# Study Guide: Antibody Side Chains on a Cold Shock Domain

The target is a protein containing a cold shock domain (CSD), a small β-barrel fold best known for binding single-stranded nucleic acids. The sequence shown may be one domain of a longer protein.

Target sequence: MMEGTVKWFNIKKGYGFITGDDGEDYFVHYTAIKDQAFVHDNDRVSFDTAQTERGKQAQNVVPLGD

The site combines strand residues (Lys7 to Asn10, Gly14, Tyr15, Phe17, Phe27, His29), a short helix with Tyr30 and Thr31, and loops that contribute Ile11, Lys12, Lys13, Gln36, Phe38, Asp41 and Arg54. It is therefore rich in both aromatic rings and positive charge.

The binder is an antibody Fv with a heavy chain (HC) and a light chain (LC), each numbered sequentially from its own first residue.

Starting design: VH: EVQLQQSGPELVKPGASVKMSCKASGYTVTWVSAHWNKQSHGKSLEWIGYILTNNGKTGYNHKFKGKATLTVDKSSSTAYMDVRTLTSEDSAVYYCGRVDEFGETYWGQGTTLTVSS VL: DVLMTQTPLSLPVSLGDQASISCRSSQTLSKSESGQLIEWYLQKPGQSPKLLIYKLSERASGVPDRFSGSGSGTDFTLKISRVEAEDLGVYYCFQDGSDQSTFGGGTKLEIK

A model of the two together, with the target as the first chain:
Amino acid sequence: MMEGTVKWFNIKKGYGFITGDDGEDYFVHYTAIKDQAFVHDNDRVSFDTAQTERGKQAQNVVPLGD
Amino acid sequence: EVQLQQSGPELVKPGASVKMSCKASGYTVTWVSAHWNKQSHGKSLEWIGYILTNNGKTGYNHKFKGKATLTVDKSSSTAYMDVRTLTSEDSAVYYCGRVDEFGETYWGQGTTLTVSS
Amino acid sequence: DVLMTQTPLSLPVSLGDQASISCRSSQTLSKSESGQLIEWYLQKPGQSPKLLIYKLSERASGVPDRFSGSGSGTDFTLKISRVEAEDLGVYYCFQDGSDQSTFGGGTKLEIK
């Protein structure tokens, strides 16, 4: 499990990117976010990392700033 | 292999409604959303709206609110667009786009709508 | 709404030329540089549009590396390093960084 900051999120396409505290960017789609909640630019999140055929991805994303 | 198949051409009279479909196949891809676009003959593309496949949330171009309605059937992997109160200005090719889990958009072949009195 | 202005409207080239197509938004699309969601499409005669570039600069699957996208602020560019016959058609930019997504008016890439 890693912490990071939402770089940006596009509600219409259902995807965005998280910059992890490791300095790497992780792709996120809305179905990977707890309760399919919306996230916004600069939100703090926790997430699991995965390497997919198309690159690094965030899974089990949980907003931290409530 | 991913394939998007849109419903066939429609010839309809003014005042009618039409419902178009866009079925995705090649089940190795998780679909996030569907988008619809209009292209009148010889003109640029216009974005109509989106629908999220998981929860059915939609958003529309202001020009198409009340004109177009987007729905999705997750079990058949099919997105739909209903266009009502047709006029000759609605004659166009309508394209569906489907967004995968990586953010890439795939387009269907288009559905030609002709509204003629 | 964000207006996307493409220039030029027509771009005559010889095969093997470098081509550059410009797209300008009427306002900044996102506060974040990575959130400037620009896509580029090619529509060949009689075909549906096909995605070339998304997320500003990422090539879609199967798109040759002679295509590149770039830009910041309000100015965005698609470059083709060596034009081939299969590249001819109409190019559209598309912004997805506001509530109202919009296409540019198109640029026709054609032989001199």

Every structure and every binding result described here is computed; none has been measured. Each step tests one or two replacements on the current lead, the best-ranked design so far, and a design takes over the lead only if it ranks higher.

## Step 1: LC Leu37Tyr

LC residue 37 lies in CDR-L1. What happens when this leucine becomes a tyrosine?

Prediction: LC Leu37Tyr is expected to be harmless, with no clear gain, so the starting design stays in the lead. Leu37 packs on the target's Trp8 and Asn10. Tyr37 keeps both contacts and adds side-chain hydrogen bonds to Asp41 and to the backbone of Phe9. Nearby, LC Ser34 loses a hydrogen bond to Trp8, which may offset part of the gain.

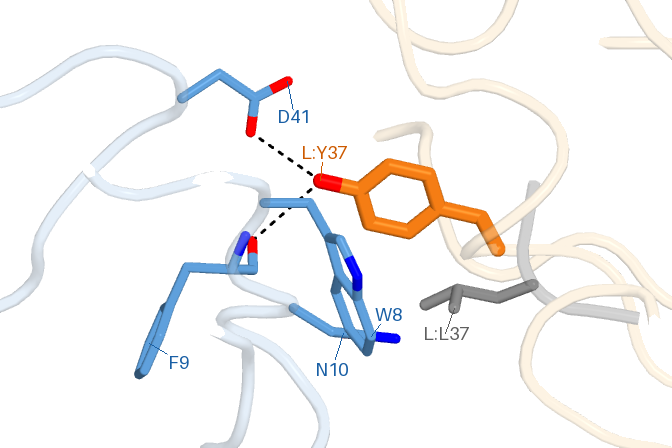
LC Leu37Tyr near the target's Trp8, Phe9, Asn10 and Asp41, with the old side chain gray, the new one orange and target residues blue. Only one of the repeated predictions is pictured each time, with dashes for its possible hydrogen bonds; some don't hold up in repeat predictions, and the text doesn't count them.

## Step 2: HC Glu104Asp

HC residue 104 is in CDR-H3. Does it matter if the acid here is one carbon shorter?

Prediction: HC Glu104Asp is expected to help, and it becomes the current lead. Both acids form a salt bridge with the target's Arg54, so the key contact is kept rather than created. Elsewhere, HC Ser33 now contacts Lys13, while LC Ser34 and LC Asp96 each lose a hydrogen bond. The contacts alone do not show why the shorter acid ranks higher.

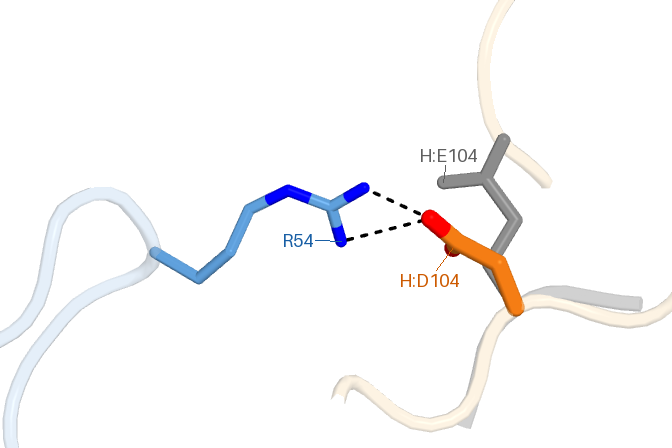
HC Glu104Asp beside the target's Arg54.

## Step 3: LC Leu37Tyr with LC Lys55Trp

The tyrosine at LC 37 returns, now joined by a tryptophan in place of lysine at LC 55 in CDR-L2. How does the pair fare?

Prediction: together, the two replacements are predicted to be helpful, and both are carried forward. In the current lead, Leu37 touches only Asn10; Tyr37 reaches Trp8, Phe9, Asn10 and Asp41, with hydrogen bonds to Asp41 and the Phe9 backbone. Residue 55 packs on Trp8 before and after, but an aromatic ring probably suits that neighbor better than a charged chain. The step does not separate the two contributions.

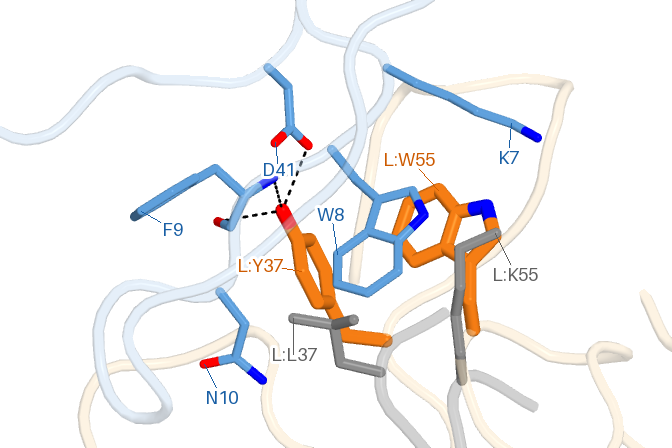
LC Leu37Tyr and LC Lys55Trp near the target's Lys7, Trp8, Phe9, Asn10 and Asp41.

## Step 4: LC Ser34Trp with LC Asp96Leu

One replacement puts a large ring in CDR-L1; the other swaps an acid for a nonpolar residue in CDR-L3. Is this a good exchange?

Prediction: the pair is expected to hurt, and the current lead stands. Ser34 makes only slight contact with Lys7, whereas Trp34 packs on Ile11 and Lys12. Asp96 forms salt bridges with Lys12 and Lys13 and a hydrogen bond to Asn10; Leu96 still packs on both lysines but cannot pair with their charge. That lost pairing is a likely reason, though the replacements were not tested apart.

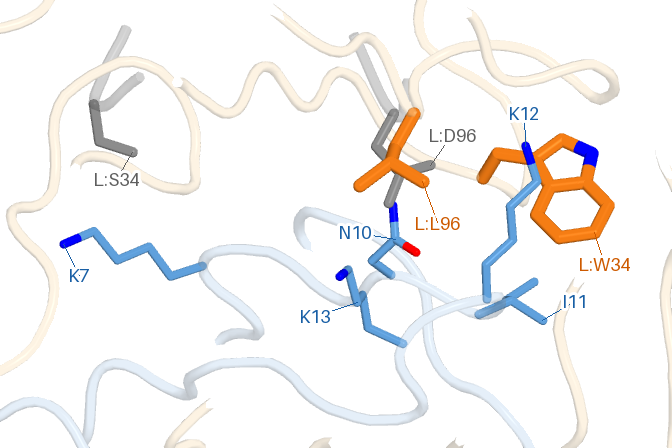
LC Ser34Trp and LC Asp96Leu near the target's Lys7, Asn10, Ile11, Lys12 and Lys13.

## Step 5: HC Val32Leu

HC residue 32 sits in CDR-H1. What does a slightly larger aliphatic side chain do here?

Prediction: HC Val32Leu is predicted to be helpful and joins the current lead. Val32 packs on Gly14, His29 and Tyr30. Leu32 keeps the last two, exchanges Gly14 for Tyr15, and gains a backbone hydrogen bond to Tyr30. The modest extra nonpolar bulk probably suits these rings, even though LC Asp96 loses its salt bridge with Lys13 in this model.

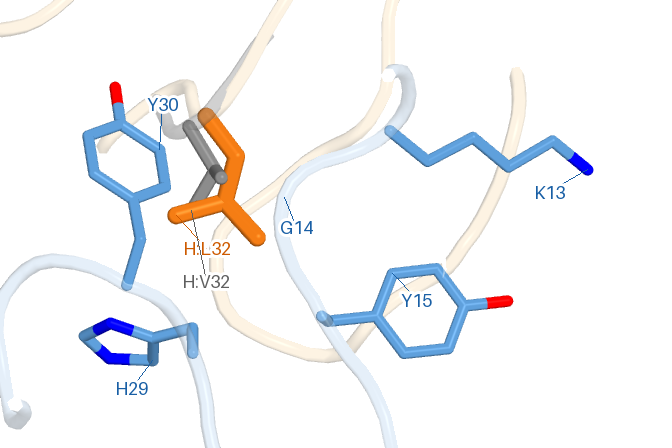
HC Val32Leu near the target's Lys13, Gly14, Tyr15, His29 and Tyr30.

## Step 6: LC Ser34Tyr

Position 34 of CDR-L1 is tested again, this time alone. Can a tyrosine find a partner?

Prediction: LC Ser34Tyr is expected to be harmless, ranking level with the current lead, which is kept. Ser34 has only a marginal contact with Lys7, and Tyr34 settles on no target residue at all. With so little at stake before or after, a neutral result is unsurprising.

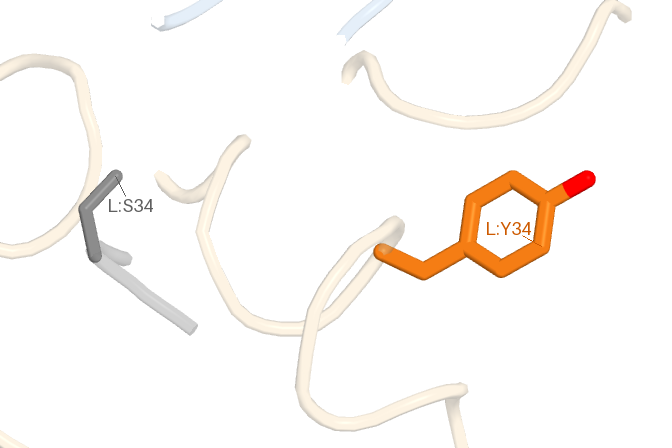
LC Ser34Tyr, with the old binder laid onto the new pose and no target residue close enough to be drawn.

## Step 7: HC Leu32Pro with HC Glu101Gln

Proline enters CDR-H1 while a CDR-H3 acid becomes its neutral amide. How much does the interface tolerate?

Prediction: this pair is expected to hurt badly, and it is dropped. Pro32 still packs on His29 and Tyr30 and touches Lys13, but the packing on Tyr15 and the backbone hydrogen bond to Tyr30 are gone. HC Leu52 and HC Thr53 also lose contacts with Tyr30. Gln101 packs on His29, where Glu101 had only light contact. Proline's rigidity may disturb the loop, but the pairing prevents firm blame.

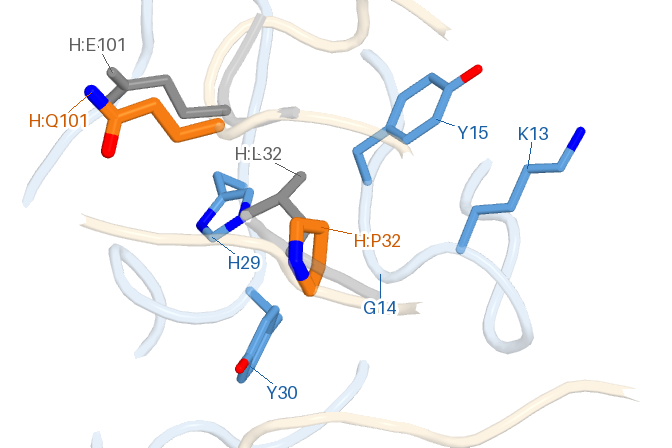
HC Leu32Pro and HC Glu101Gln near the target's Lys13, Gly14, Tyr15, His29 and Tyr30.

## Step 8: HC Phe102Leu

HC residue 102 is in CDR-H3. Is its aromatic ring needed?

Prediction: HC Phe102Leu is predicted to be harmless, and the current lead keeps its phenylalanine. Phe102 packs on Arg54; Leu102 makes only faint contact with Arg54 and Phe27. The ring's contact therefore seems to add little to the predicted ranking.

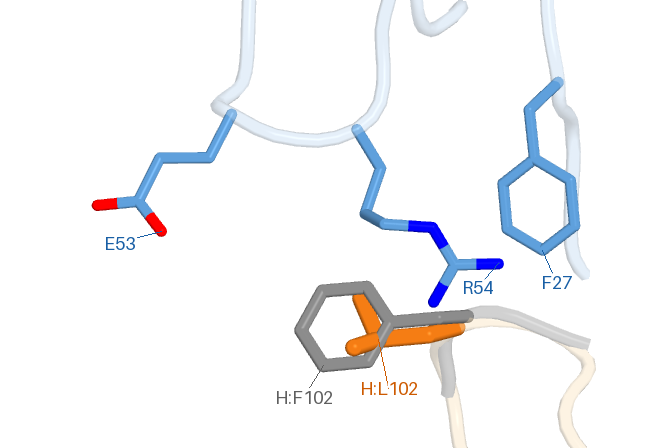
HC Phe102Leu near the target's Phe27, Glu53 and Arg54.

## Step 9: LC Trp55Tyr

Would a smaller aromatic side chain serve as well at LC 55 in CDR-L2?

Prediction: yes, about equally; LC Trp55Tyr is expected to be neutral, and Trp55 stays. Either residue packs on the target's Trp8. Since both are aromatic, the ring character may matter more than its exact size.

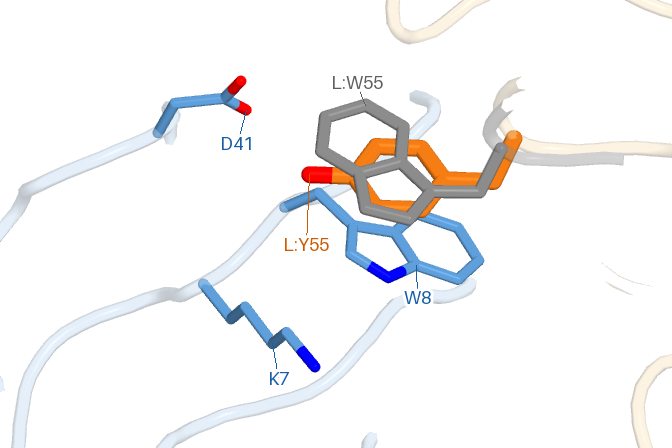
LC Trp55Tyr near the target's Lys7, Trp8 and Asp41.

## Step 10: HC Leu32Ala

What if the CDR-H1 leucine is trimmed to alanine, with nothing else altered?

Prediction: HC Leu32Ala is expected to hurt, so Leu32 remains. Ala32 keeps the backbone hydrogen bond to Tyr30 and the packing on His29, but its side chain no longer packs on Tyr15 or Tyr30. As a lone replacement, this points to the leucine side chain itself: the smaller alanine probably leaves too little nonpolar contact.

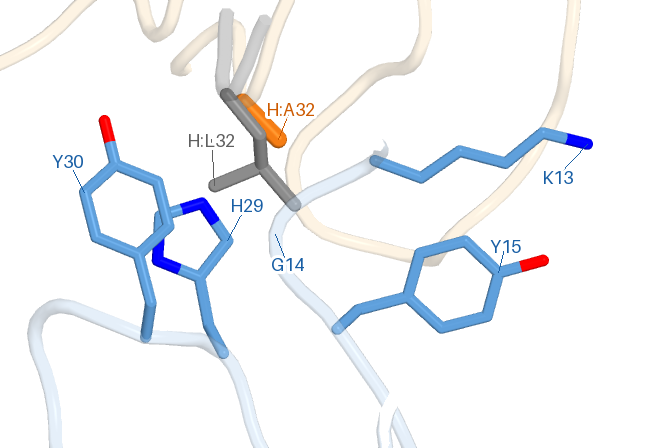
HC Leu32Ala near the target's Lys13, Gly14, Tyr15, His29 and Tyr30.

## Step 11: LC Ser98Thr

LC residue 98 is in CDR-L3. Does one added methyl group change anything?

Prediction: LC Ser98Thr is predicted to be harmless, and the current lead is unchanged. Serine and threonine both make a backbone hydrogen bond to Lys12. Because the backbone makes that contact, a small side-chain change has little to disturb.

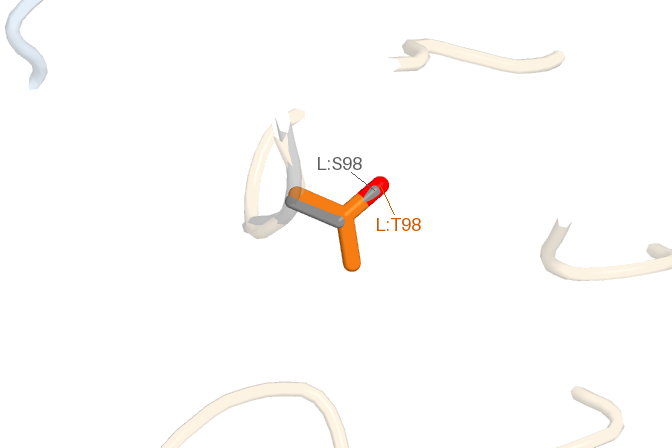
LC Ser98Thr, with no target residue close enough to be drawn.

## Step 12: LC Ser98Thr with LC Asp99Gln

The same threonine is now combined with the loss of an acid next door. Does the neighbor matter?

Prediction: the pair is expected to make no real difference, and neither replacement is kept. Residue 98 retains its backbone hydrogen bond to Lys12, and residue 99 only brushes Lys12 as either Asp or Gln. An acid that forms no salt bridge probably has little to lose.

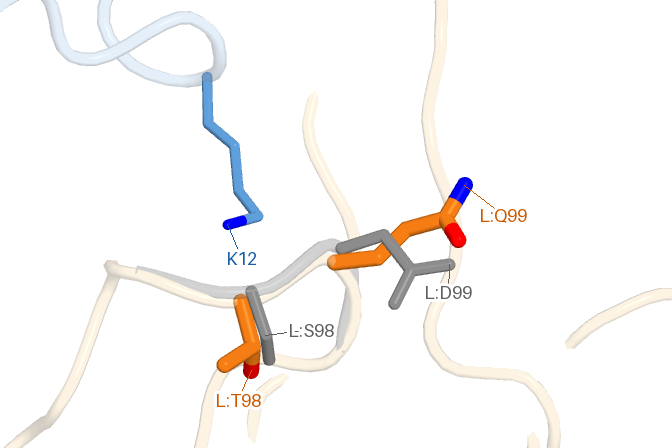
LC Ser98Thr and LC Asp99Gln near the target's Lys12.

## Step 13: HC Phe102Trp with LC Ser32Gly

CDR-H3 receives a larger ring while CDR-L1 loses a small side chain. Does the combination shift the balance?

Prediction: these replacements together are predicted to be harmless, and the current lead stays. Trp102 holds the packing on Arg54 and adds the target's Thr52. Ser32 grazes Lys7 and Asp41, contacts that Gly32 gives up. Neither change appears to carry much weight, although opposing small effects could cancel.

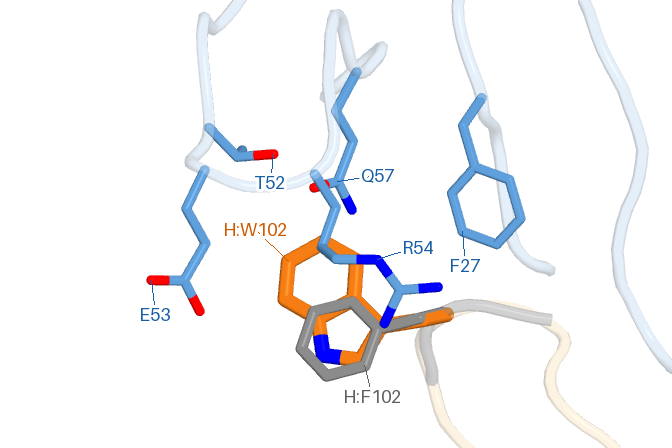
HC Phe102Trp near the target's Phe27, Thr52, Glu53, Arg54 and Gln57.

## Step 14: HC Leu52Ile with HC Thr105Glu

A CDR-H2 leucine becomes its isomer, and a CDR-H3 threonine becomes an acid. What follows?

Prediction: the pair is expected to help and becomes the current lead. Residue 52 packs on Tyr30 and Phe38 in both forms. Thr105 barely meets Lys13, whereas Glu105 forms a salt bridge with it. The new charge pairing is a plausible source of the gain, but isoleucine's share is unknown. Some packing by HC Leu32 and HC His35 is lost.

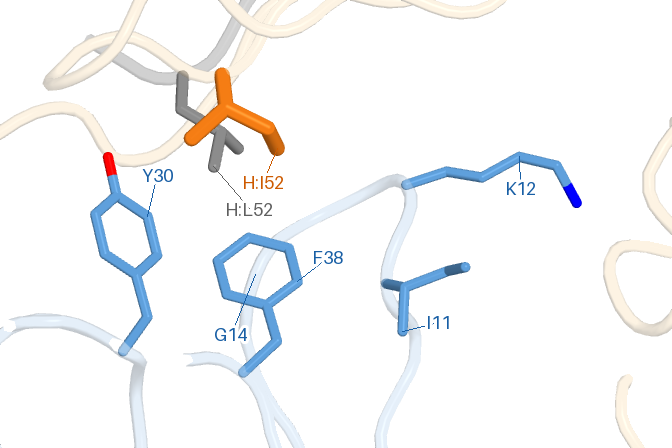
HC Leu52Ile near the target's Ile11, Lys12, Gly14, Tyr30 and Phe38.

## Step 15: HC Leu32Phe with LC Tyr54Asp

An aromatic ring is placed at HC 32, and a light-chain framework tyrosine becomes an acid. Do the aromatic and basic parts of the site welcome them?

Prediction: the pair is expected to be severely harmful, and it is not adopted. Phe32 packs on Lys12, Lys13, Gly14 and Tyr30 but loses His29 and the backbone hydrogen bond to Tyr30. Asp54 gives up packing on Trp8 for a salt bridge with Lys13 and a hydrogen bond to Tyr15. Phenylalanine may be too bulky here, but the step cannot isolate it.

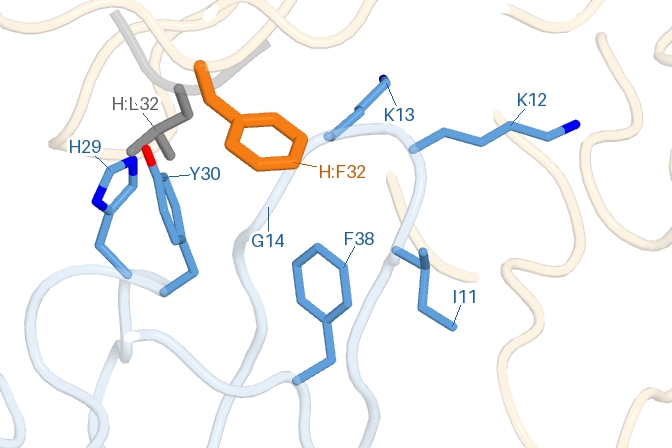
HC Leu32Phe near the target's Ile11, Lys12, Lys13, Gly14, His29, Tyr30 and Phe38.

## Step 16: HC Thr53Leu with LC Tyr37Leu

CDR-H2 gains a nonpolar side chain, and LC 37 goes back to leucine. What is the cost or benefit?

Prediction: the pair is predicted to be harmful, leaving the current lead in place. Residue 53 makes only slight contact with Tyr30 in either form. Leu37 still packs on Trp8 and Asn10 but loses Phe9, Asp41 and both side-chain hydrogen bonds. Losing the tyrosine's polar contacts is the likelier cause, though not a proven one.

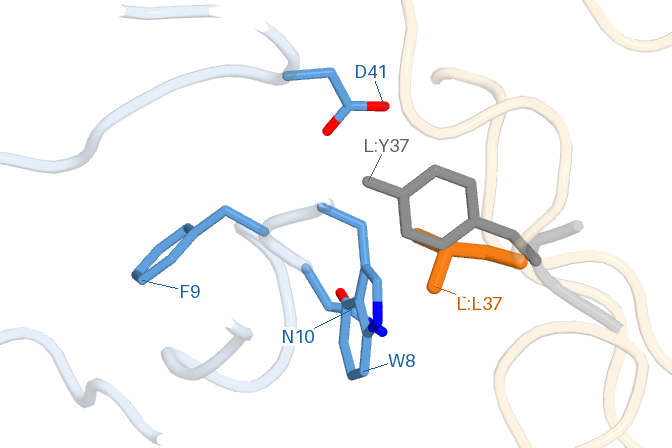
LC Tyr37Leu near the target's Trp8, Phe9, Asn10 and Asp41.

## Step 17: LC Tyr54Gln with LC Asp96Leu

A polar amide replaces the framework tyrosine, and leucine is tried again at LC 96. Does the new company change the picture?

Prediction: this combination is expected to hurt, and the current lead is retained. Gln54 still packs on Trp8 and adds packing and a hydrogen bond to Tyr15. Leu96 packs on Asn10 and Lys12, but the salt bridge with Lys12 and the hydrogen bond to Asn10 disappear. The lost charge pairing again offers a reasonable explanation, without excluding a part for Gln54.

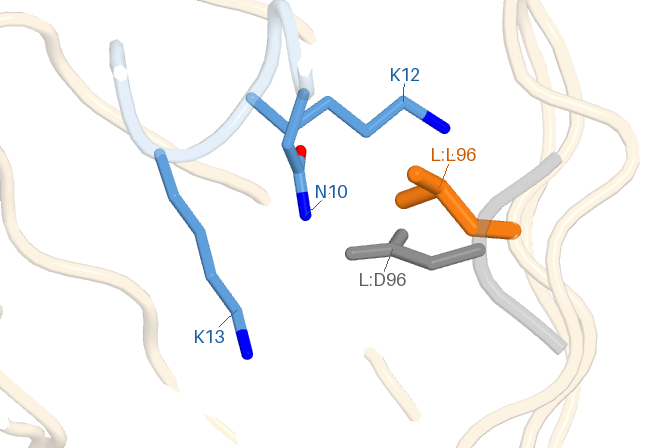
LC Asp96Leu near the target's Asn10, Lys12 and Lys13.

## The final design

The best design is the lead set in Step 14. It carries HC Val32Leu, Leu52Ile, Glu104Asp and Thr105Glu, with LC Leu37Tyr and Lys55Trp, and its predicted improvement over the start is large.

Final design: VH: EVQLQQSGPELVKPGASVKMSCKASGYTVTWLSAHWNKQSHGKSLEWIGYIITNNGKTGYNHKFKGKATLTVDKSSSTAYMDVRTLTSEDSAVYYCGRVDEFGDEYWGQGTTLTVSS VL: DVLMTQTPLSLPVSLGDQASISCRSSQTLSKSESGQYIEWYLQKPGQSPKLLIYWLSERASGVPDRFSGSGSGTDFTLKISRVEAEDLGVYYCFQDGSDQSTFGGGTKLEIK

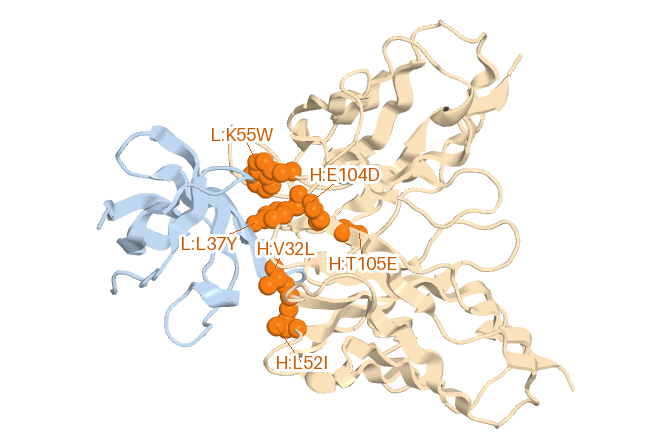
The whole final complex, with the target pale blue, the binder pale orange and the side chains that differ from the start shown as orange spheres.

## What this target wants from a binder

The predictions favor a binder that matches the site's two characters. Against the positive residues, they favor acids: HC Asp104 facing Arg54, LC Asp96 facing Lys12, and probably HC Glu105 facing Lys13. Replacing LC Asp96 with leucine accompanies a worse result both times, though never alone.

Against the aromatic surface, they favor leucine at HC 32, beside His29 and Tyr30. Valine and alanine rank lower there, and proline and phenylalanine appear only in pairs that fare much worse. On the light chain, an aromatic residue at 55 suits Trp8, with Trp and Tyr about equal. Tyr37 can combine ring packing with hydrogen bonds, but its benefit shows only alongside other changes.

Some positions look forgiving: HC 102, LC 98 and LC 99 tolerate the replacements tried, and LC 34 accepts tyrosine without gain. The main things to avoid are giving up an acid that pairs with a lysine and changing the size or shape of HC Leu32. Replacing LC Tyr54 also calls for caution, since both attempts sit in losing pairs. More contacts do not guarantee a better predicted result.